# Fitting a minibinder to a Bacteroidales acyl-CoA thioesterase

A tyrosine stands out on the strands of this target, an acyl-CoA thioesterase from Bacteroidales, offering a ring to lean against and a hydroxyl for hydrogen bonds. All structures and binding effects described here are computed predictions, not experimental measurements.

Target sequence: MTLLERLNKFDRFAASNGIRITHIEEGFAKAEMDVEERHLNGAGVCQGGAIFTLADLAFAAVSNTHGAMSVGISNSITYHKSAKLGDHLTAECTEVFEHHKLPSCSMMVRNQDGTLIASATGLAYSTKAQMEVDGLM

Starting minibinder, 84 residues: GLSQAEVNARFEELIAGYSGEEQKAMRRLHAVMNKILTEPDDADADEENRRQLFEAYAALAGVQGQYETMEVAFALVQLLMKLQ

Predicted complex (target, then binder):
């Protein structure tokens, strides 16, 4: 099973919310979701937690591309604009610089119009434990 | 790349404008990251490295806030990557 298949299958919170990785390469990944009724908060806009989950899934994809199992240390997210019912959101995660032990990434979440919904950063620690996968995609 | 002395000098420049309390926490984080990035990769050290990294990061975040701490953390990793 590839890394993409593993993450989309075993991140059950993301999967149950229709949040999925659609692309992985070394140093870069995309995750996508469609904003549906189940994602709305009490104000009628997409829950910040769903947007965070989308960014975090892309971060997990990039953090684990080097073969080692990585665990998150910290994430920071800033919400720039609300996402609305019917929006299509894409999170792009880019490794700030290539280092296998301390994956450090920037994430941008945009809607279908290219509008920046959220930006985030992530820091992880790569353990010696290996991911048993057959390539990235 | 840079020697350890050159990296340390740039580190001192990076933190010079911060408060003494912030500088203390930043030195702790720098020391942990320097160890992780320069010592041989060793599975027996993973548990302690994760604990120390988490604690140093959290200590700095407690002094200056999460957003500022993440910016510092990225700057430190970027600086340490310049070691020979």
């Amino acid at each position: 099973m590839t890394l993409l298949e593993r993450l989309n299958k075993f991140d059950r919170f993301a999967a149950s919310n229709g949040i999925r990785i659609t692309h992985i390469e070394e140093g870069f990944a995309k995750a996508e979701m469609d904003v549906e009724e189940r994602h709305l908060n009490g104000a009628g806009v997409c829950q910040g937690g769903a947007i965070f989950t989308l960014a975090d899934l892309a971060f997990a994809a990039v953090s684990n591309t080097h073969g080692a199992m990585s665990v998150g240390i910290s994430n920071s997210i800033t919400y720039h604009k609300s996402a609305k019912l019917g929006d299509h959101l894409t999170a792009e995660c880019t490794e700030v610089f290539e280092h296998h032990k301390l994956p450090s990434c920037s994430m941008m979440v945009r809607n279908q119009d290219g509008t920046l919904i959220a930006s985030a950063t992530g820091l992880a620690y790569s353990t010696k434990a290996q991911m048993e996968v057959d390539g990235l995609m | 790349g840079l020697s350890q002395a050159e990296v340390n000098a740039r580190f001192e420049e990076l933190i010079a404008g911060y408060s003494g309390e912030e500088q203390k926490a930043m030195r702790r984080l720098h020391a942990v990251m320097n160890k992780i990035l320069t010592e041989p990769d060793d599975a027996d050290a993973d548990e302690e490295n994760r604990r120390q990294l988490f604690e140093a990061y959290a200590a700095l975040a407690g002094v200056q806030g999460q957003y500022e701490t993440m910016e510092v953390a990225f700057a430190l990793v970027q600086l340490l990557m310049k070691l020979q």

That tyrosine, Tyr125, is surrounded by the binder's Ile36 on helix 2 and Asp46, Asn49 and Arg50 on helix 3. Binder helix 4 lies across the neighboring strands and reaches the target loop bearing Phe97. Each mutant is made from, and compared with, the parent, meaning the best design so far.

## Helices 3 and 4 against the strands

Is p.Phe74Tyr, on binder helix 4, predicted to give a stronger binder, a weaker binder or no change? A weaker binder. The parent's phenylalanine nestles among target Val96, Ser104, Cys105, Thr121 and Gly122. An added hydroxyl may be hard to accommodate there, but the mutant cannot be placed reliably, so that explanation is tentative.

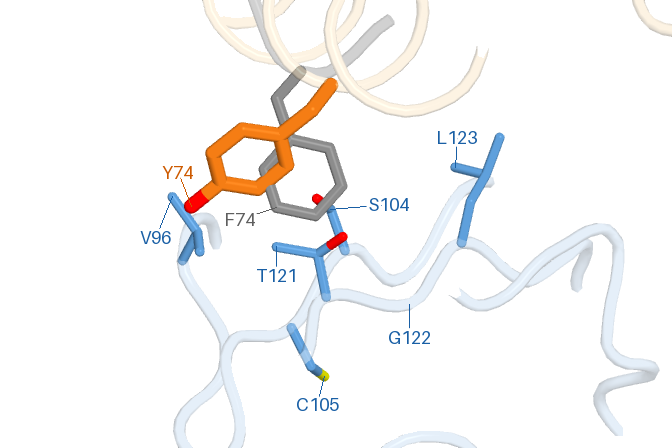
The p.Phe74Tyr replacement, with the old side chain gray, the new one orange, and target residues including Val96, Ser104 and Thr121 blue. Throughout, dashed lines are the polar contacts of just the one model drawn; the discussion ignores those that don't recur across predictions.

What happens to predicted affinity when p.Phe54Arg is introduced into helix 3? It rises sharply. Phenylalanine has no lasting contact with the target, whereas arginine hydrogen-bonds to the backbone of target Gly72 and rests against Ile73. Its long stem and hydrogen-donating tip seem to turn an idle position into an anchor. This mutant becomes the parent.

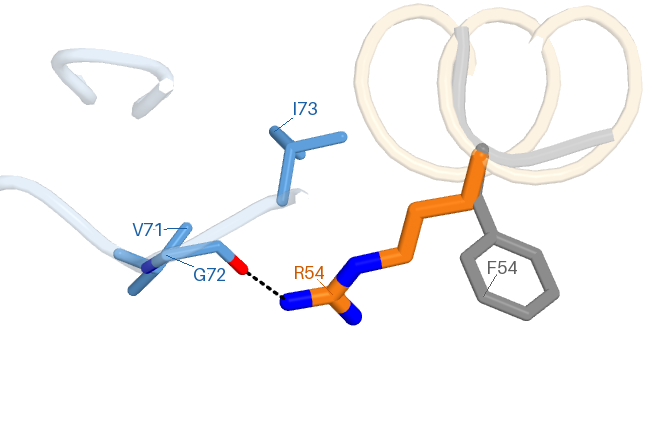
The p.Phe54Arg replacement beside target Val71, Gly72 and Ile73.

How does p.Phe74Arg, on helix 4, compare with the parent? It is predicted to underperform. Arginine hydrogen-bonds to target Ser104, Ser106 and the Cys105 backbone and still meets Thr121, but gives up the ring's contacts with Val96, Phe97 and Gly122. Binder Met70 also leaves target Asn75. The polar bonds apparently cannot repay the lost packing.

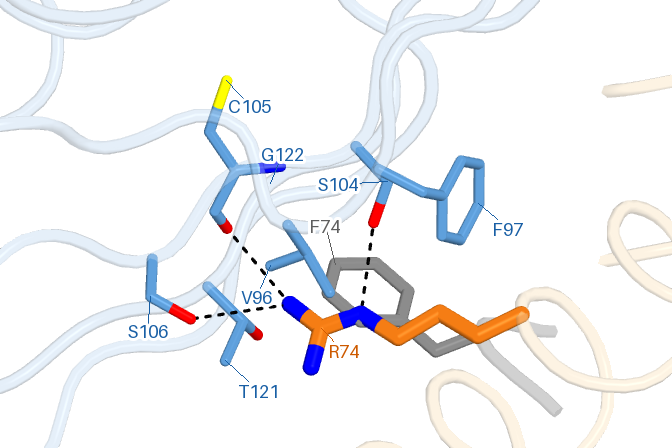
The p.Phe74Arg replacement among target Val96, Phe97, Ser104, Cys105 and Ser106.

## Around the target loop from Val96 to Leu102

Where does p.Gln78Trp, on helix 4, belong: stronger, weaker or unchanged? Predicted binding is about unchanged. Glutamine and tryptophan both lie against target Phe97, and the larger side chain finds no additional partner. The parent keeps Gln78.

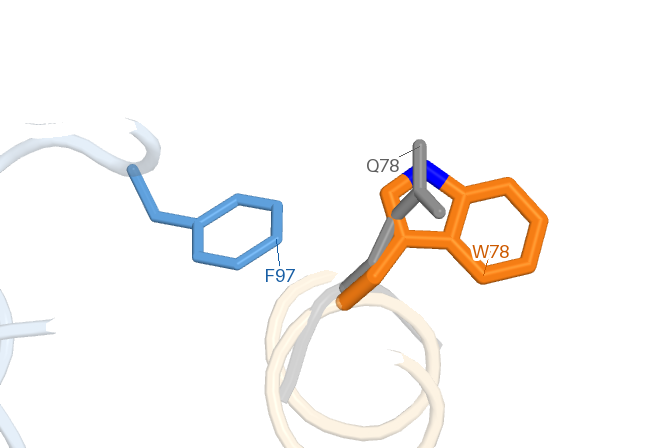
The p.Gln78Trp replacement next to target Phe97.

How does modelled affinity respond to p.Leu37Phe on helix 2? It holds steady. Either side chain covers target His99 and Leu102, suggesting that leucine already supplies enough hydrophobic surface. Binder Asp41 gains packing against target Lys101 without evident benefit, and Leu37 stays.

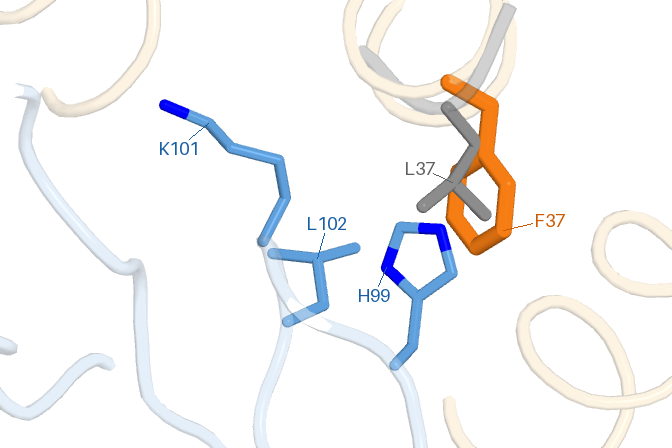
The p.Leu37Phe replacement with target His99, Lys101 and Leu102.

How does p.Met33Leu, also on helix 2, fare against the parent? It is expected to do worse. Methionine reaches target Leu102, which the shorter, branched leucine only grazes. Although binder Asp41 gains packing against target Lys101, binder Leu53, Met70 and Phe74 lose touch with target Tyr125, Asn75 and Cys105, respectively. Methionine's reach may help seat the wider interface.

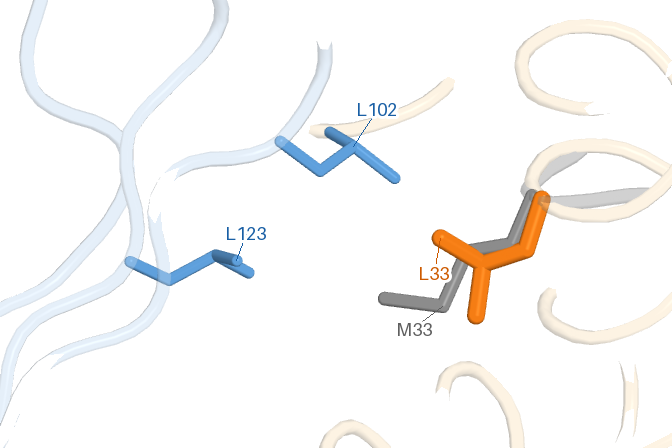
The p.Met33Leu replacement near target Leu102 and Leu123.

## Across Leu123, Phe97 and Ser74

Would p.Ala73Val, on helix 4, strengthen predicted binding, weaken it or leave it alone? It weakens it. Alanine only brushes target Leu123, and valine makes fuller contact. However, binder Tyr57 loses that same leucine, while binder Leu53 and Phe74 lose target Tyr125 and Gly122, respectively. The extra bulk probably holds its neighbors off the surface.

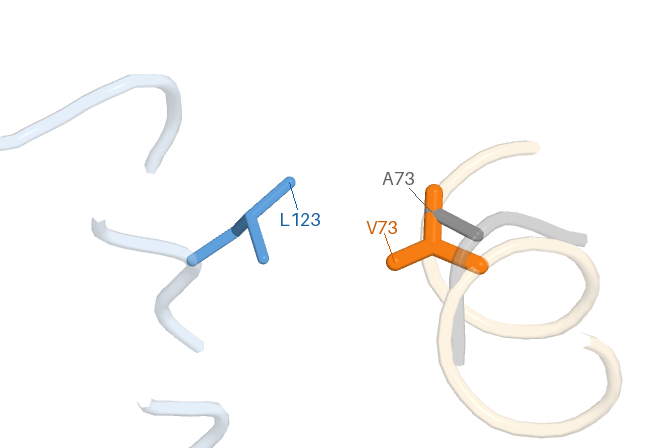
The p.Ala73Val replacement facing target Leu123.

What does p.Gln78Val, further along helix 4, do to computed affinity? It falls steeply. Valine touches target Phe97 as glutamine does, but binder Phe74 and Val77 both lose that ring, with Val77 picking up target His99. A short side chain that branches near the backbone may disturb how the helix cradles Phe97.

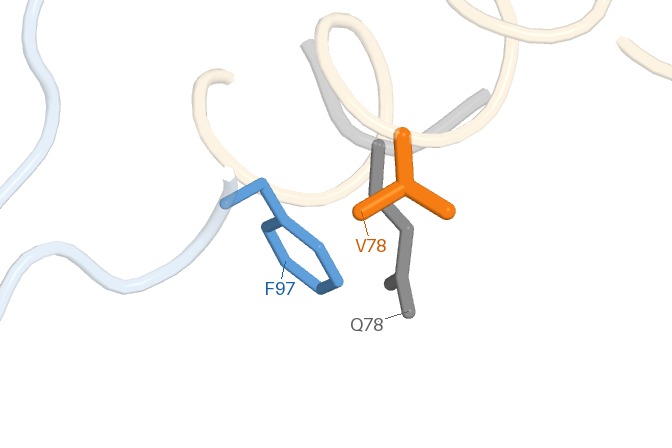
The p.Gln78Val replacement beside target Phe97.

How does p.Tyr57Gln, on helix 3, measure up to the parent? It is predicted to outperform it. Glutamine keeps the hydrogen bond to target Ser74 while shedding tyrosine's packing against Ser74 and Leu123. Binder Leu37 gains target Lys101 and binder Arg50 gains target Ile73, but binder Leu53, Gln66 and Met70 give up contacts. These mixed changes do not clearly explain the gain, though a slimmer, flexible side chain may fit more easily. Gln57 is carried forward.

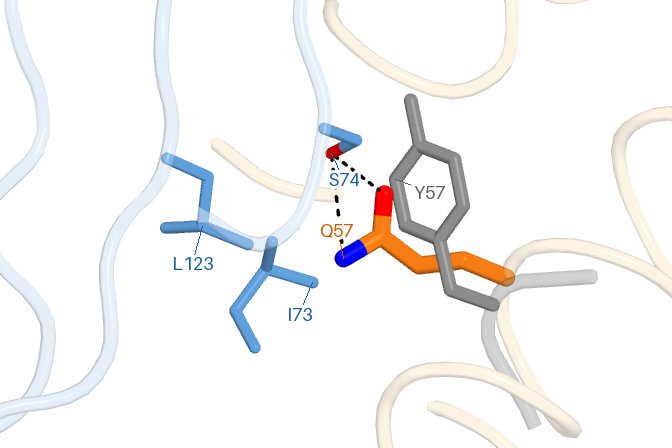
The p.Tyr57Gln replacement with target Ile73, Ser74 and Leu123.

Is the helix 4 mutant p.Gln78Leu a stronger, weaker or equivalent binder? The prediction is much weaker. Leucine retains glutamine's contact with target Phe97 and adds Leu123, but the binder shifts on the surface. Its Glu71 and Phe74 pick up target Ser76 and Ser74, while its Arg54 loses the bond to target Gly72 and its Leu37 and Arg50 lose their recently gained contacts. A branched hydrophobic group here seems to favor a poorer seating.

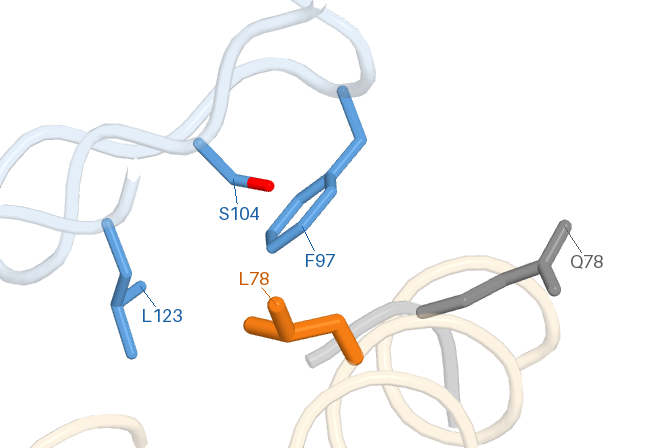
The p.Gln78Leu replacement near target Phe97, Ser104 and Leu123.

## Along helix 3

Which way does predicted affinity move with p.Arg50Met? It rises. Methionine preserves arginine's contacts with target Val71, Ile73 and Tyr125 and extends to Thr127, while binder Gln66 regains its hydrogen bond to target Ser74. This largely nonpolar patch plausibly prefers an uncharged chain, since arginine forms no salt bridge there. Met50 joins the parent.

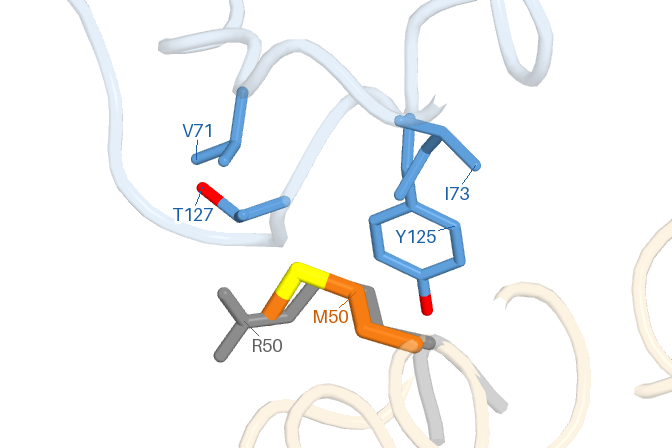
The p.Arg50Met replacement among target Val71, Ile73, Tyr125 and Thr127.

How does p.Gln57Met perform relative to this parent? It is expected to do better. The position trades its hydrogen bond with target Ser74 for contact with Leu123. Methionine may combine glutamine's flexibility with the hydrophobic contact that tyrosine offers, without the bulky ring. Met57 is kept.

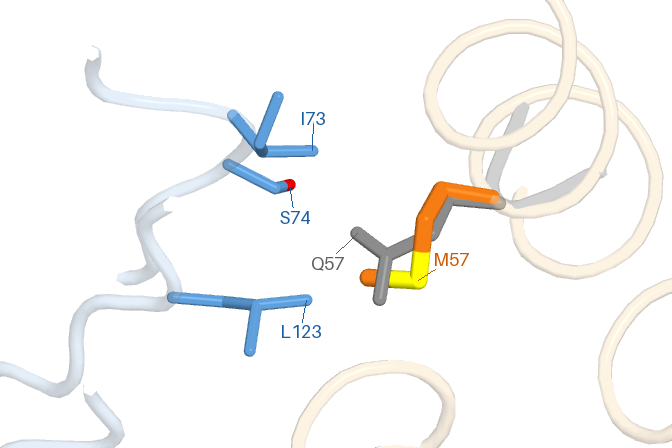
The p.Gln57Met replacement beside target Ile73, Ser74 and Leu123.

## Along helix 4

Does p.Phe74Asn count as stronger, weaker or no change? Modelled binding is weaker. Asparagine hydrogen-bonds to target Ser104 but abandons the ring's broad packing, including that with Val96, Phe97 and Thr121. As with arginine, a polar bond appears to be a poor substitute for covering this surface.

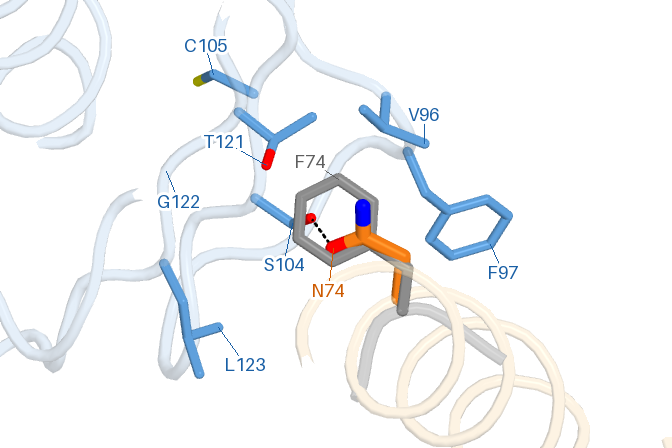
The p.Phe74Asn replacement with target Val96, Phe97, Ser104 and Thr121.

What becomes of predicted affinity with p.Gln78Glu? It stays about level. Glutamate has nearly the shape of glutamine and likewise rests on target Phe97, so shape seems to matter more here than charge. Like glutamine and tryptophan, it ends in a flat group, which valine and leucine lack. Gln78 remains.

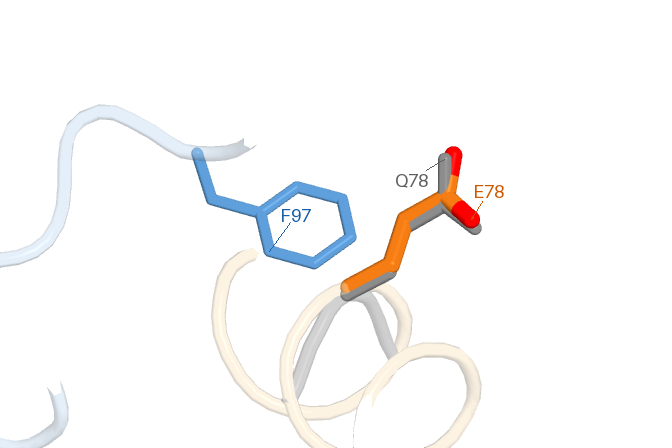
The p.Gln78Glu replacement facing target Phe97.

Where does p.Phe74Val stand against the parent? It is predicted to fall far behind. Valine merely skims target Val96, Phe97, Ser104 and Thr121, and is probably too short to fill the ring's place. Binder Met33 and Met70 gain target Leu102 and Ser76, but binder Met50 loses target Thr127, and binder Gln66 and Met70 lose their hold on target Asn75.

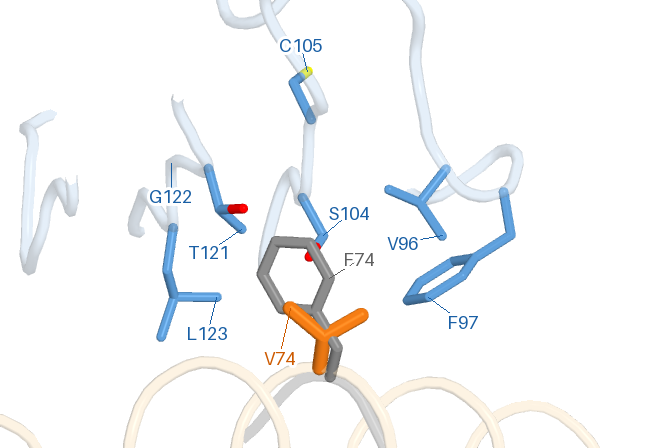
The p.Phe74Val replacement among target Val96, Phe97, Ser104 and Thr121.

Should p.Tyr67Glu, near the start of helix 4, be sorted as stronger, weaker or unchanged? Computed binding is essentially unchanged. Tyrosine only grazes target Ser76, and glutamate is similarly loose against Ser76 and Thr78, as might be expected at the rim of an interface. The parent retains Tyr67.

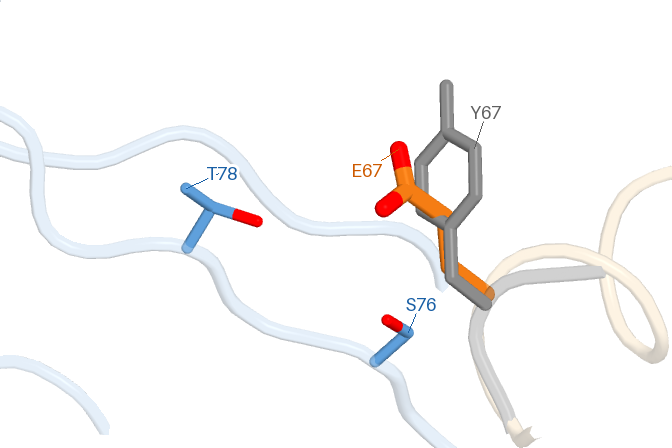
The p.Tyr67Glu replacement near target Ser76 and Thr78.

What happens to expected affinity when p.Tyr67Gln is introduced instead? It holds steady. Tyrosine's faint contact with target Ser76 gives way to equally faint ones with Ser76 and Thr78. Aromatic, acidic and neutral polar side chains all seem to contribute little here, and the replacement is not kept.

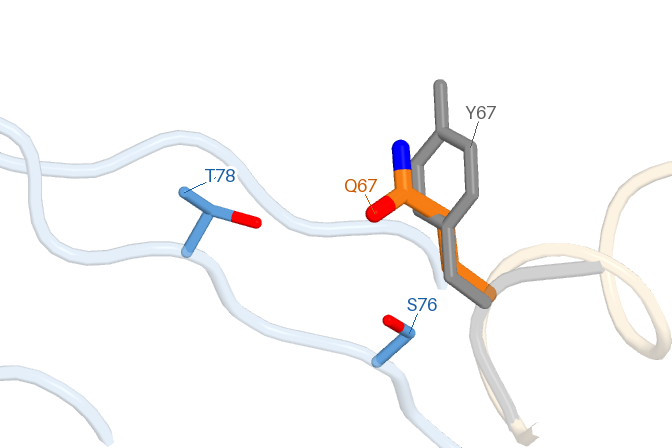
The p.Tyr67Gln replacement near target Ser76 and Thr78.

## The whole interface

The best design carries p.Arg50Met, p.Phe54Arg and p.Tyr57Met, the last reached by way of glutamine. It is predicted to bind far better than the start, and its interface is modelled with confidence.

Final sequence: GLSQAEVNARFEELIAGYSGEEQKAMRRLHAVMNKILTEPDDADADEENMRQLREAMAALAGVQGQYETMEVAFALVQLLMKLQ

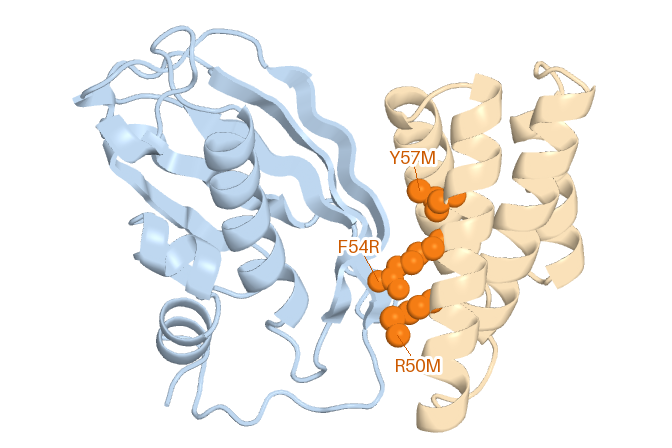
The final complex, with the target pale blue, the binder pale orange and the side chains that differ from the start as orange spheres.

What, then, does this target want from a binder? On helix 3, the predictions favor long, flexible side chains: methionine at 50 over target Val71, Ile73 and Tyr125, arginine at 54 reaching the target's Gly72 backbone, and methionine at 57 against target Leu123. Binder Asp46 and Asn49 hydrogen-bond to target Tyr125, and binder Asp41 and Asp46 form salt bridges with target Lys101, although no mutant tests their importance.

On helix 4, the predictions favor phenylalanine at 74 over every alternative tried, a small alanine at 73, and glutamine, glutamate or tryptophan at 78 beside target Phe97. On helix 2, they prefer methionine to leucine at 33 and accept leucine or phenylalanine at 37. Binder position 67 appears tolerant.

They argue against polar or short side chains at 74, valine at 73, and especially valine or leucine at 78. Several of these make a new contact while losing established ones, so each replacement is best judged across the whole interface.